An arginine, charged at its tip and greasy along its stem, projects from a helix of prefoldin subunit 6, a protein from the Pentapetalae group of flowering plants. It belongs to a site made of helices, strands and loops, and the binder modelled against that site is a nanobody of 112 residues. All structures and outcomes here are computed, so experiments might show different effects on binding.

Target sequence: MASSAGLRELQRDLENKANDLSKLQKDISKNHQIRKKYTIQLGENELVLKELDLLNEDANVYKLIGPVLVKQDMAEANANVKKRIEYISAELLL

Starting nanobody: EVQLVESGGGLVQAGGSLRLSCVASGISISFHTIAWYRQPPGNERDWVATIDLANTYYADSVKGRFTVSRDNAKNTLYLQMNSLEPEDTATYYCWDDFLDIWGQGTLVTVSS

This is the structural model for those sequences.
């Protein structure tokens, strides 16, 4: 039969484990939220790549930077979207 | 946890220079679109600069004076501010467009 001091130590241990679990659950939740954002970004970039591939060579492409629309070179836009897909995919594999 | 922390703000005389840092923790920002905004006292946040992969963009009011850069090894974004003017006085924030998160801000005061 455990002593009073032994029971108090077990109770402290249990409380510490509960706190550790709560912190871990928060960390897992934050990780899921970030991975969800990356998954959304991946889908958006994949769609943009498909749309860029369908455009005529005389089409104009713009990107919103802050409050300003900046015209994009088509080849550069295509390359940057492909690069983003590559980077996001690599992060999701980790 | 994922967060952005700005530093490097302070009091500087007009014509002086400061370098602000935005350190990311909990996630790599090497390929993220990251921006600097500033909020002058009693006013709304204004866009200052953006870095997007290898490309940089600046508000007209800071072109030629401010330079944004990124050190991927340190997971850090920088804003080099030269030829500072009193109207540059503001709290400066970094913003990660991919994650839609803001830092806490760092105060820059430019005295004449």
């Amino acid at each position: 039969m455990a002593s009073s001091a032994g029971l108090r130590e077990l109770q402290r241990d249990l409380e510490n484990k509960a706190n550790d679990l709560s912190k871990l659950q928060k960390d897992i939740s934050k990780n899921h939220q970030i991975r969800k954002k990356y998954t959304i970004q991946l889908g958006e970039n994949e769609l943009v790549l498909k749309e860029l591939d369908l455009l005529n060579e005389d089409a104009n492409v713009y990107k919103l930077i802050g409050p300003v629309l900046v015209k994009q070179d088509m080849a550069e836009a295509n390359a940057n979207v492909k690069k983003r897909i590559e980077y996001i995919s690599a992060e999701l594999l980790l | 946890e994922v967060q952005l922390v700005e530093s490097g703000g302070g009091l500087v005389q007009a014509g002086g220079s400061l370098r602000l840092s935005c350190v990311a923790s909990g996630i790599s920002i090497s390929f993220h679109t990251i921006a600097w905004y500033r909020q002058p006292p009693g006013n709304e946040r204004d866009w200052v600069a953006t870095i997007d992969l290898a490309n940089t963009y600046y508000a007209d009011s800071v072109k030629g004076r401010f330079t944004v850069s990124r050190d991927n090894a340190k997971n850090t974004l920088y804003l080099q501010m030269n030829s500072l003017e009193p109207e540059d006085t503001a709290t400066y924030y970094c913003w990660d467009d991919f994650l839609d998160i803001w830092g806490q801000g760092t105060l820059v005061t430019v005295s004449s």

Numbering runs sequentially along each chain and follows no antibody scheme. At the start, the target's arginine, R84, forms a salt bridge with the binder's D52, as does the target's K63. The binder's CDR1 and CDR3 loops rest on the target's helices, around Y38, Y87 and I88, while its W47, T50 and Y57 cover a strand and loop around the target's I65. Each candidate is made from the best design so far, called the template, and compared with it.

## A hydroxyl in CDR1

What does F31Y do in the binder's CDR1? The candidate ranks about the same as the template, which stays unchanged. F31 lies against the target's Y38, Y87, I88 and E91, whereas tyrosine keeps only Y87. The narrower footprint carries no clear cost, which suggests that the other contacts add little.

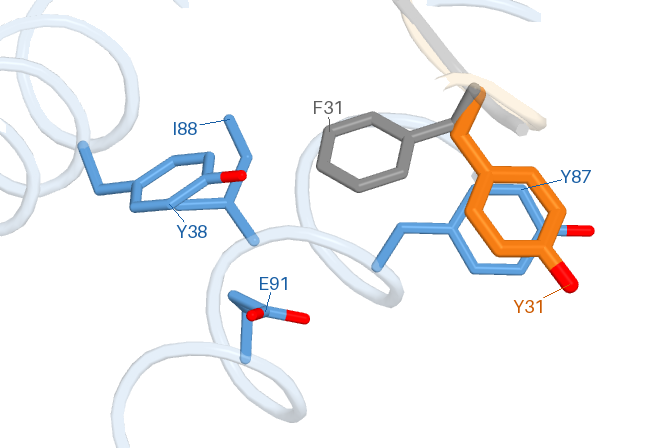
F31Y beside the target's Y38, Y87, I88 and E91, with the old side chain in gray, the new one in orange and target residues in blue. In every panel, a dashed line is a polar contact in that particular model; a bond that most other predictions lack is treated as absent in the text.

## Tyrosine at position 33

How does the complex respond to T33Y, also in CDR1? This replacement ranks worse and is dropped. T33 only grazes the target's R84, while tyrosine presses against both K63 and R84 and hydrogen-bonds to them. The binder's S28 and H32 also gain hydrogen bonds to the target's Y87. However, D52 loses its salt bridge with R84, and F31 leaves I88 and E91. A bulky, neutral ring may be a poor trade for a charge pair here.

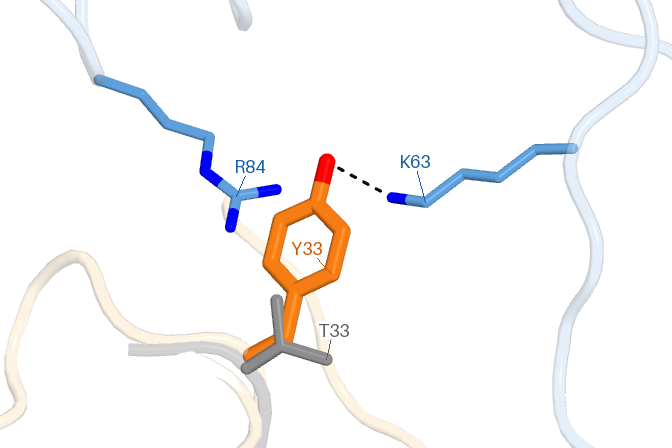
T33Y with the target's K63 and R84.

## Positions 31 and 57

What happens when F31Y is combined with Y57M in CDR2? The pair is predicted to destabilize the complex and is not kept. Y31 touches the target's K83 and Y87 and makes a backbone hydrogen bond to R84. M57 retains the old ring's contacts with I65 and V70 and adds V68. Elsewhere, hydrogen bonds to Y87 appear, but the binder's I27 leaves Y38, W47 leaves I65 and N55 loses its bond to E76. Since F31Y alone is neutral, the likely cause is Y57M or the combination.

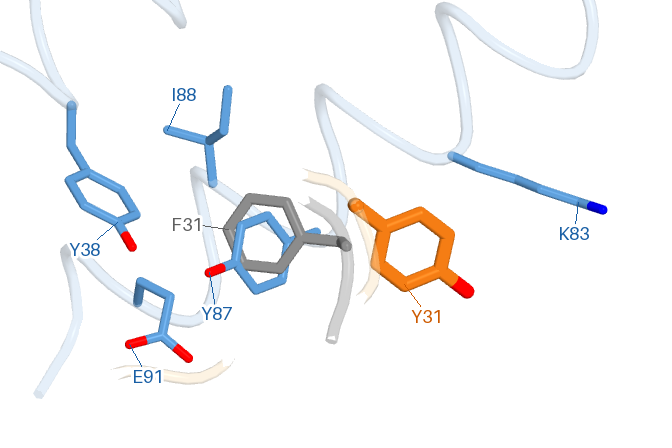
F31Y among the target's Y38, K83, Y87, I88 and E91.

## Methionine in CDR3

How does F98M fare in the binder's CDR3? It ranks better, and this candidate becomes the template. Methionine touches the same target residues as phenylalanine, Q41, R84 and I88, so the contacts alone do not explain the gain. A nonpolar chain may simply settle between these helical residues more easily than a rigid ring.

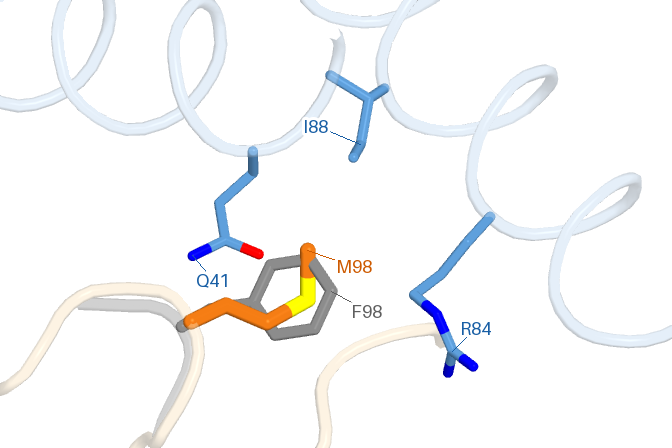
F98M with the target's Q41, R84 and I88.

## Two charges in CDR1

What follows from making S28R and T33D together? They are predicted to stabilize the complex, and both join M98 in the template. S28 hardly reaches the target's Y38, but R28 lies against Y87 and forms a backbone hydrogen bond with it. D33 turns glancing contacts with K63 and R84 into salt bridges, as suits a small acid facing basic side chains.

The binder's H32 also engages Y87 and its L53 reaches R84, while I27 and F31 withdraw from Y38 and F31 leaves I88. Neither replacement is tested alone, so the credit belongs to the pair.

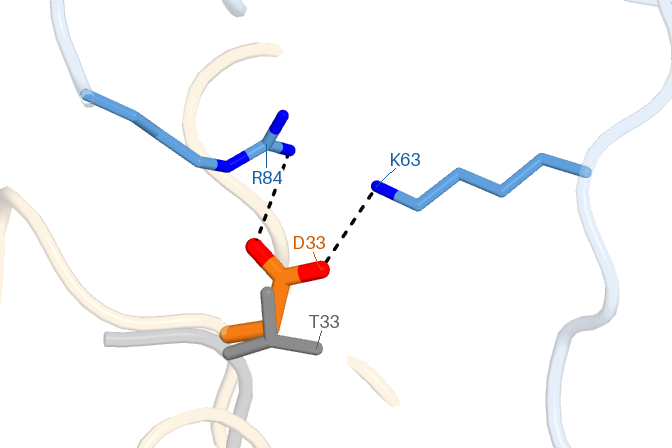
T33D facing the target's K63 and R84.

## Arginine at position 55

Does N55R in CDR2 change the ranking? The candidate ranks level with the template and is set aside. N55 hydrogen-bonds to the target's E76, and arginine instead rests against that glutamate and forms a salt bridge. The charges match, but the cost of taking them out of water and restraining a long side chain may cancel the benefit.

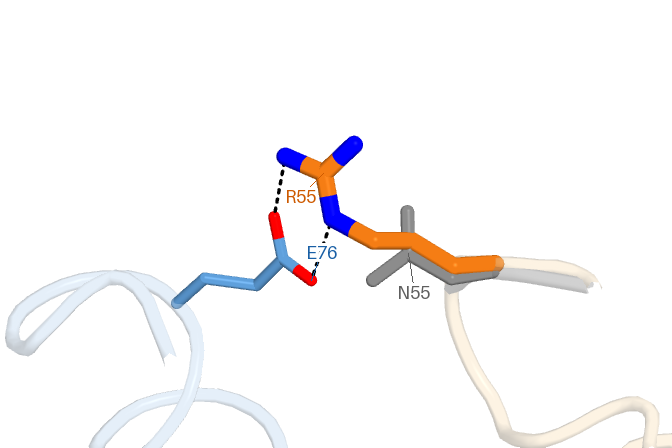
N55R next to the target's E76.

## Positions 54 and 98

What is the effect of A54S in CDR2 with M98L in CDR3? No clear change in stability is predicted, so the template stands. Serine keeps alanine's contact with the target's E76 and adds a hydrogen bond to N80. In this template M98 touches Y38, Q41 and I88. Leucine exchanges Y38 for R84, and the binder's L53 loses touch with that arginine. One nonpolar chain appears able to stand in for the other.

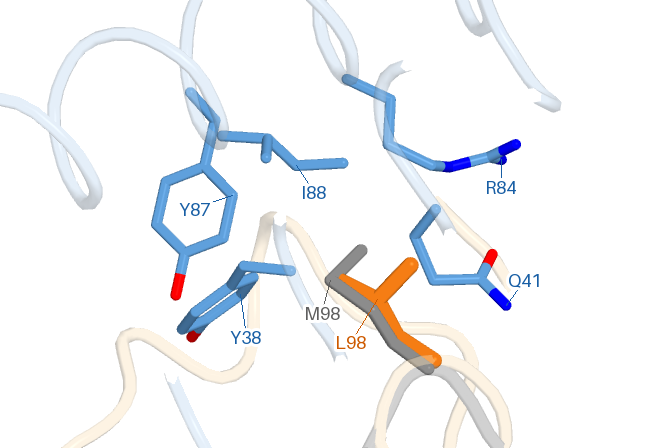
M98L among the target's Y38, Q41, R84, Y87 and I88.

## Proline in CDR3

Where does L99P leave the design? It ranks far worse and is discarded. L99 lies against the target's I34, K37 and Y38 and makes a backbone hydrogen bond to K37. Proline retains I34 and Y38 but loses both interactions with K37. It has no backbone NH and restricts the loop's shape, which probably disturbs the fit along this helix.

The binder's E1 also loses its salt bridge with the target's K30, R28 no longer packs against Y87, and H32 leaves Y38. New bonds from the binder's D97 to Q41 and R84 do not compensate.

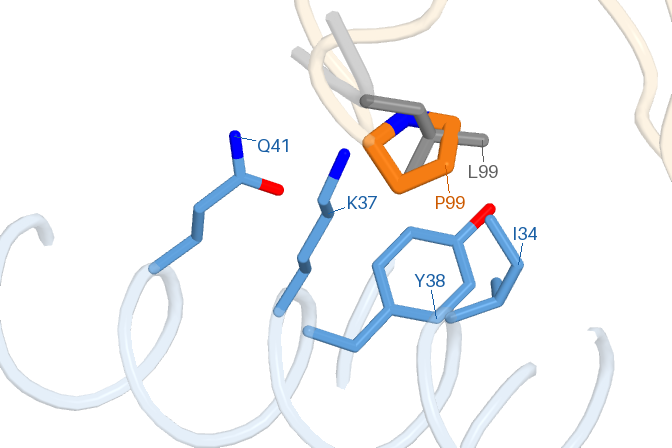
L99P beside the target's I34, K37, Y38 and Q41.

## Positions 28 and 98

How do R28F and M98Q perform together? Their predicted effect is to destabilize the complex, and neither is kept. F28 still touches the target's Y87 but lacks the backbone hydrogen bond. Q98 contacts Q41 and R84 while giving up Y38 and I88, as might be expected when a polar amide replaces a greasy chain. The binder's H32 gains a hydrogen bond to Y38, and L53 leaves R84. Either replacement could account for the decline.

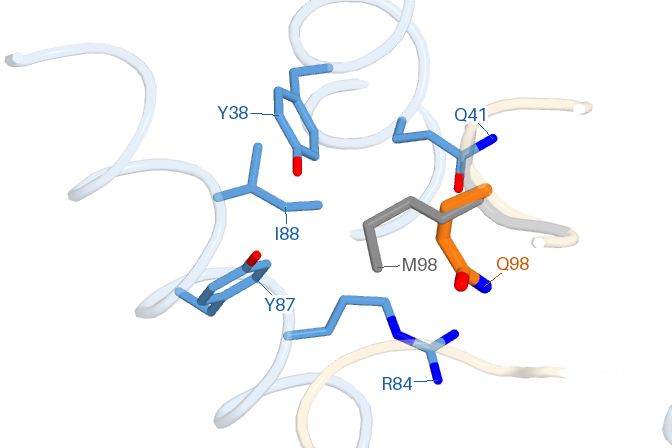
M98Q with the target's Y38, Q41, R84, Y87 and I88.

## Position 31 in a new setting

What does F31Y do now that the template carries R28, D33 and M98? The ranking is essentially unchanged, and F31 stays. Both rings rest on the target's Y87, and the hydroxyl finds no new partner. The ring seems to supply what this position needs.

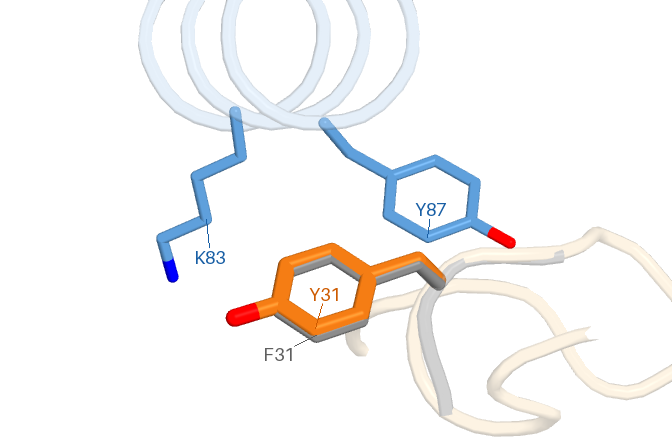
F31Y near the target's K83 and Y87.

## Positions 27 and 57

What comes of pairing I27L in CDR1 with Y57S in CDR2? This candidate ranks worse, leaving the template in place. Either side chain at 27 only skims the target's Y38 and Y87. Serine, however, loses the packing of Y57 against I65 and V70, and the binder's W47 comes away from I65 and G66. The E1 salt bridge with K30 also disappears, while D33 and D52 move against I65 and D52 hydrogen-bonds to Q72. Trading aromatic cover for acids on a hydrophobic patch is a plausible cause, though Y57S is not isolated.

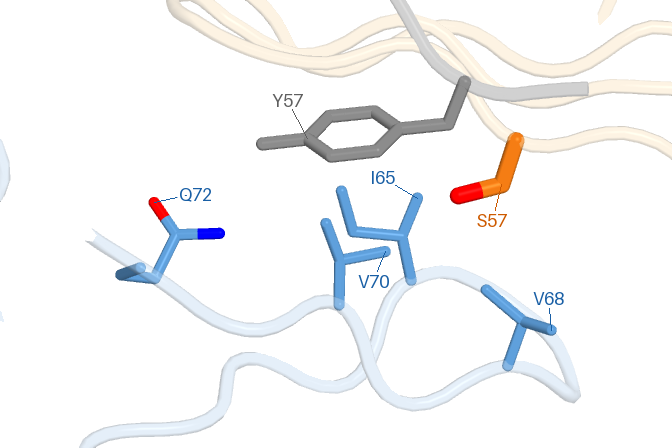
Y57S over the target's I65, V68, V70 and Q72.

## Positions 28 and 99

How does the design respond to R28L with L99S? A large destabilization of the complex is predicted, and both are rejected. L28 loses the hold on the target's Y87 and merely brushes Y38 and E91. S99 preserves the backbone hydrogen bond to K37 but no longer packs against I34, K37 or Y38. The binder's E1 again parts from K30. The backbone bond alone seems insufficient at 99, although the change at 28 may share the blame.

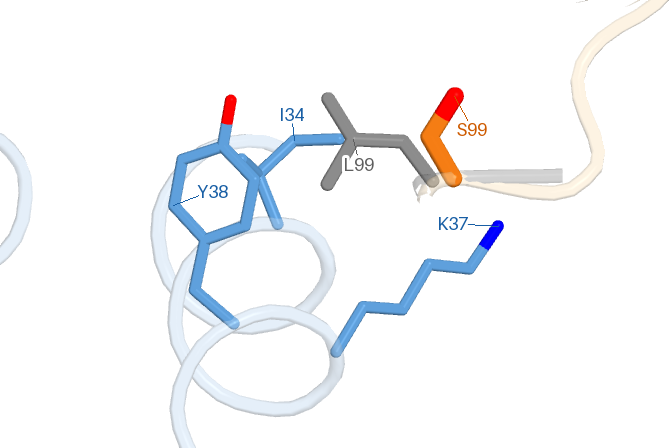
L99S alongside the target's I34, K37 and Y38.

## Positions 31 and 98

What happens with F31Y and M98L in one candidate? It ranks on a par with the template, which is retained. Y31 stays on the target's Y87 and adds a backbone hydrogen bond to R84. L98 again holds Q41 and I88 and swaps Y38 for R84, which the binder's L53 releases. These conservative replacements appear to rearrange contacts without improving the fit.

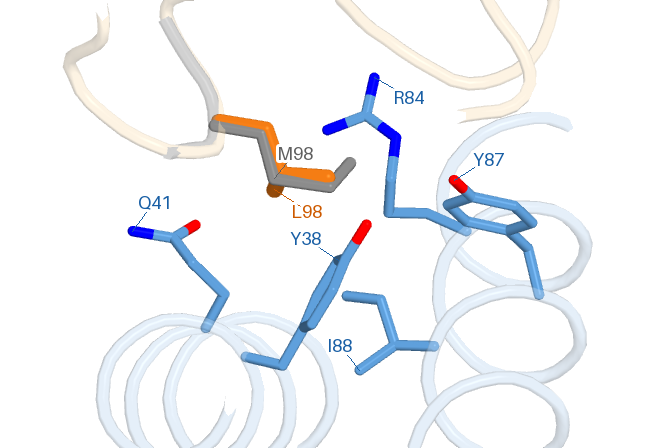
M98L surrounded by the target's Y38, Q41, R84, Y87 and I88.

## Serine in CDR2

What does A54S do by itself? Predicted stability is about the same, so alanine remains. Serine keeps the contact with the target's E76 and adds a hydrogen bond to N80. That bond may only replace one that each group could make with water.

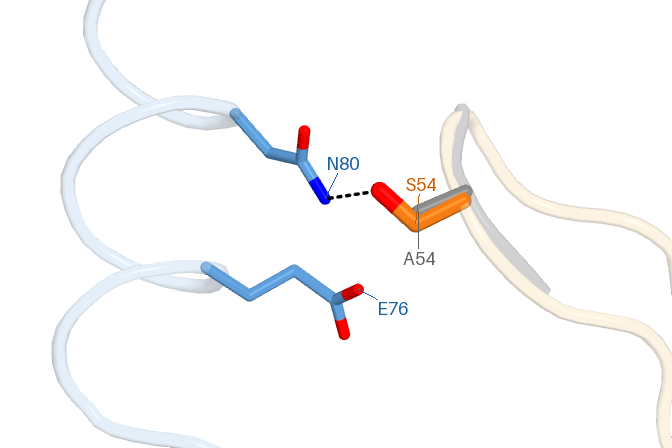
A54S with the target's E76 and N80.

## Isoleucine at position 100

Does D100I in CDR3 make a difference? It ranks much like the template and is not carried forward. Aspartate and isoleucine both make only marginal contact with the target's K37. The position probably lies too far out for its charge or hydrophobicity to matter much.

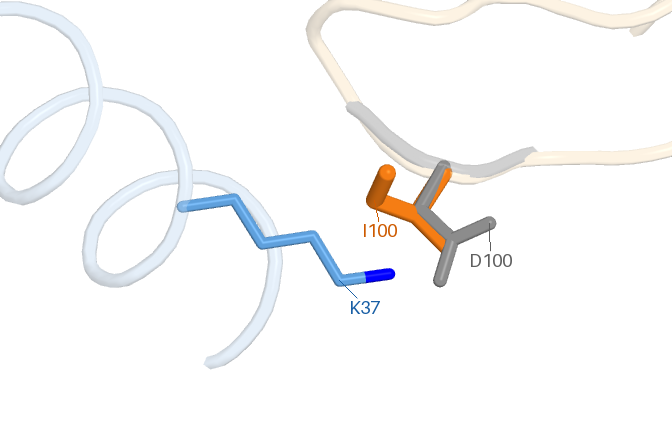
D100I near the target's K37.

## Positions 33 and 53

How does D33E in CDR1 fare with L53W in CDR2? The pair ranks worse and is dropped. The longer E33 keeps the salt bridge with the target's K63 but loses the one with R84. L53 touches N80, K83 and R84, whereas tryptophan touches only K83. The binder's R28 also lets go of Y87 and E1 of K30, despite new contacts from H32 to Y38 and M98 to Y87. The larger side chains may crowd this region, but their separate effects are unknown.

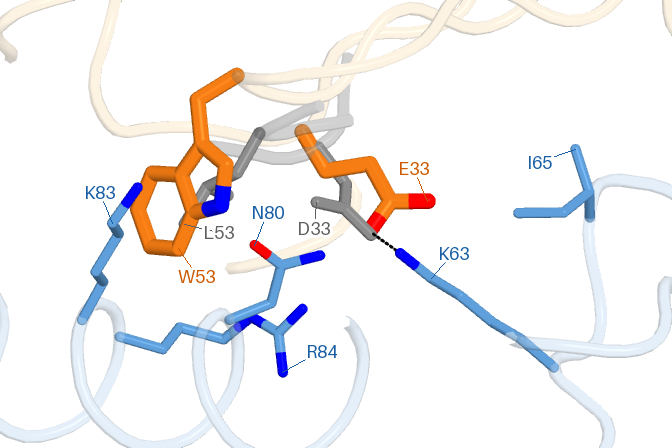
L53W and D33E with the target's K63, I65, N80, K83 and R84.

## What the predictions favor

The best design carries S28R, T33D and F98M. It ranks far better than the starting nanobody, and its interface is predicted with confidence.

Final nanobody: EVQLVESGGGLVQAGGSLRLSCVASGIRISFHDIAWYRQPPGNERDWVATIDLANTYYADSVKGRFTVSRDNAKNTLYLQMNSLEPEDTATYYCWDDMLDIWGQGTLVTVSS

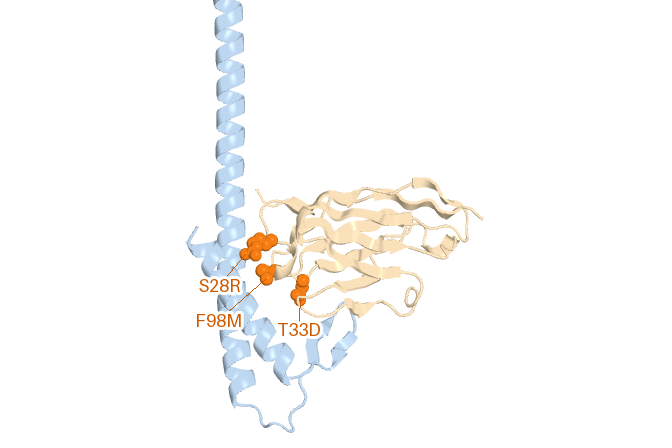
The whole final complex, with the target in pale blue, the binder in pale orange and the side chains that differ from the start as orange spheres.

The predictions favor short acids facing the target's K63 and R84: the binder's D33 pairs with both, and D52 with K63. Along the helices, they favor a nonpolar chain at binder position 98, methionine or apparently leucine, against the target's Q41 and I88. They also favor leucine at 99, which both packs against I34, K37 and Y38 and bonds to K37 through its backbone.

The target's Y87 is best served by the binder's R28, H32 and either aromatic ring tried at 31. The patch around I65 and V70 appears to want the aromatic cover of W47 and Y57. The binder's E1 salt bridge with K30 is missing from several poorer candidates, though E1 itself is never replaced.

Extra polar bonds from binder positions 54 and 55 bring no predicted gain, nor does a hydrophobic side chain at 100. The predictions argue most directly against proline at 99 and tyrosine at 33. With less certainty, because these changes come in pairs, they also discourage polar side chains at 98 or 99, hydrophobic ones at 28, removing the ring at 57, and enlarging D33 and L53.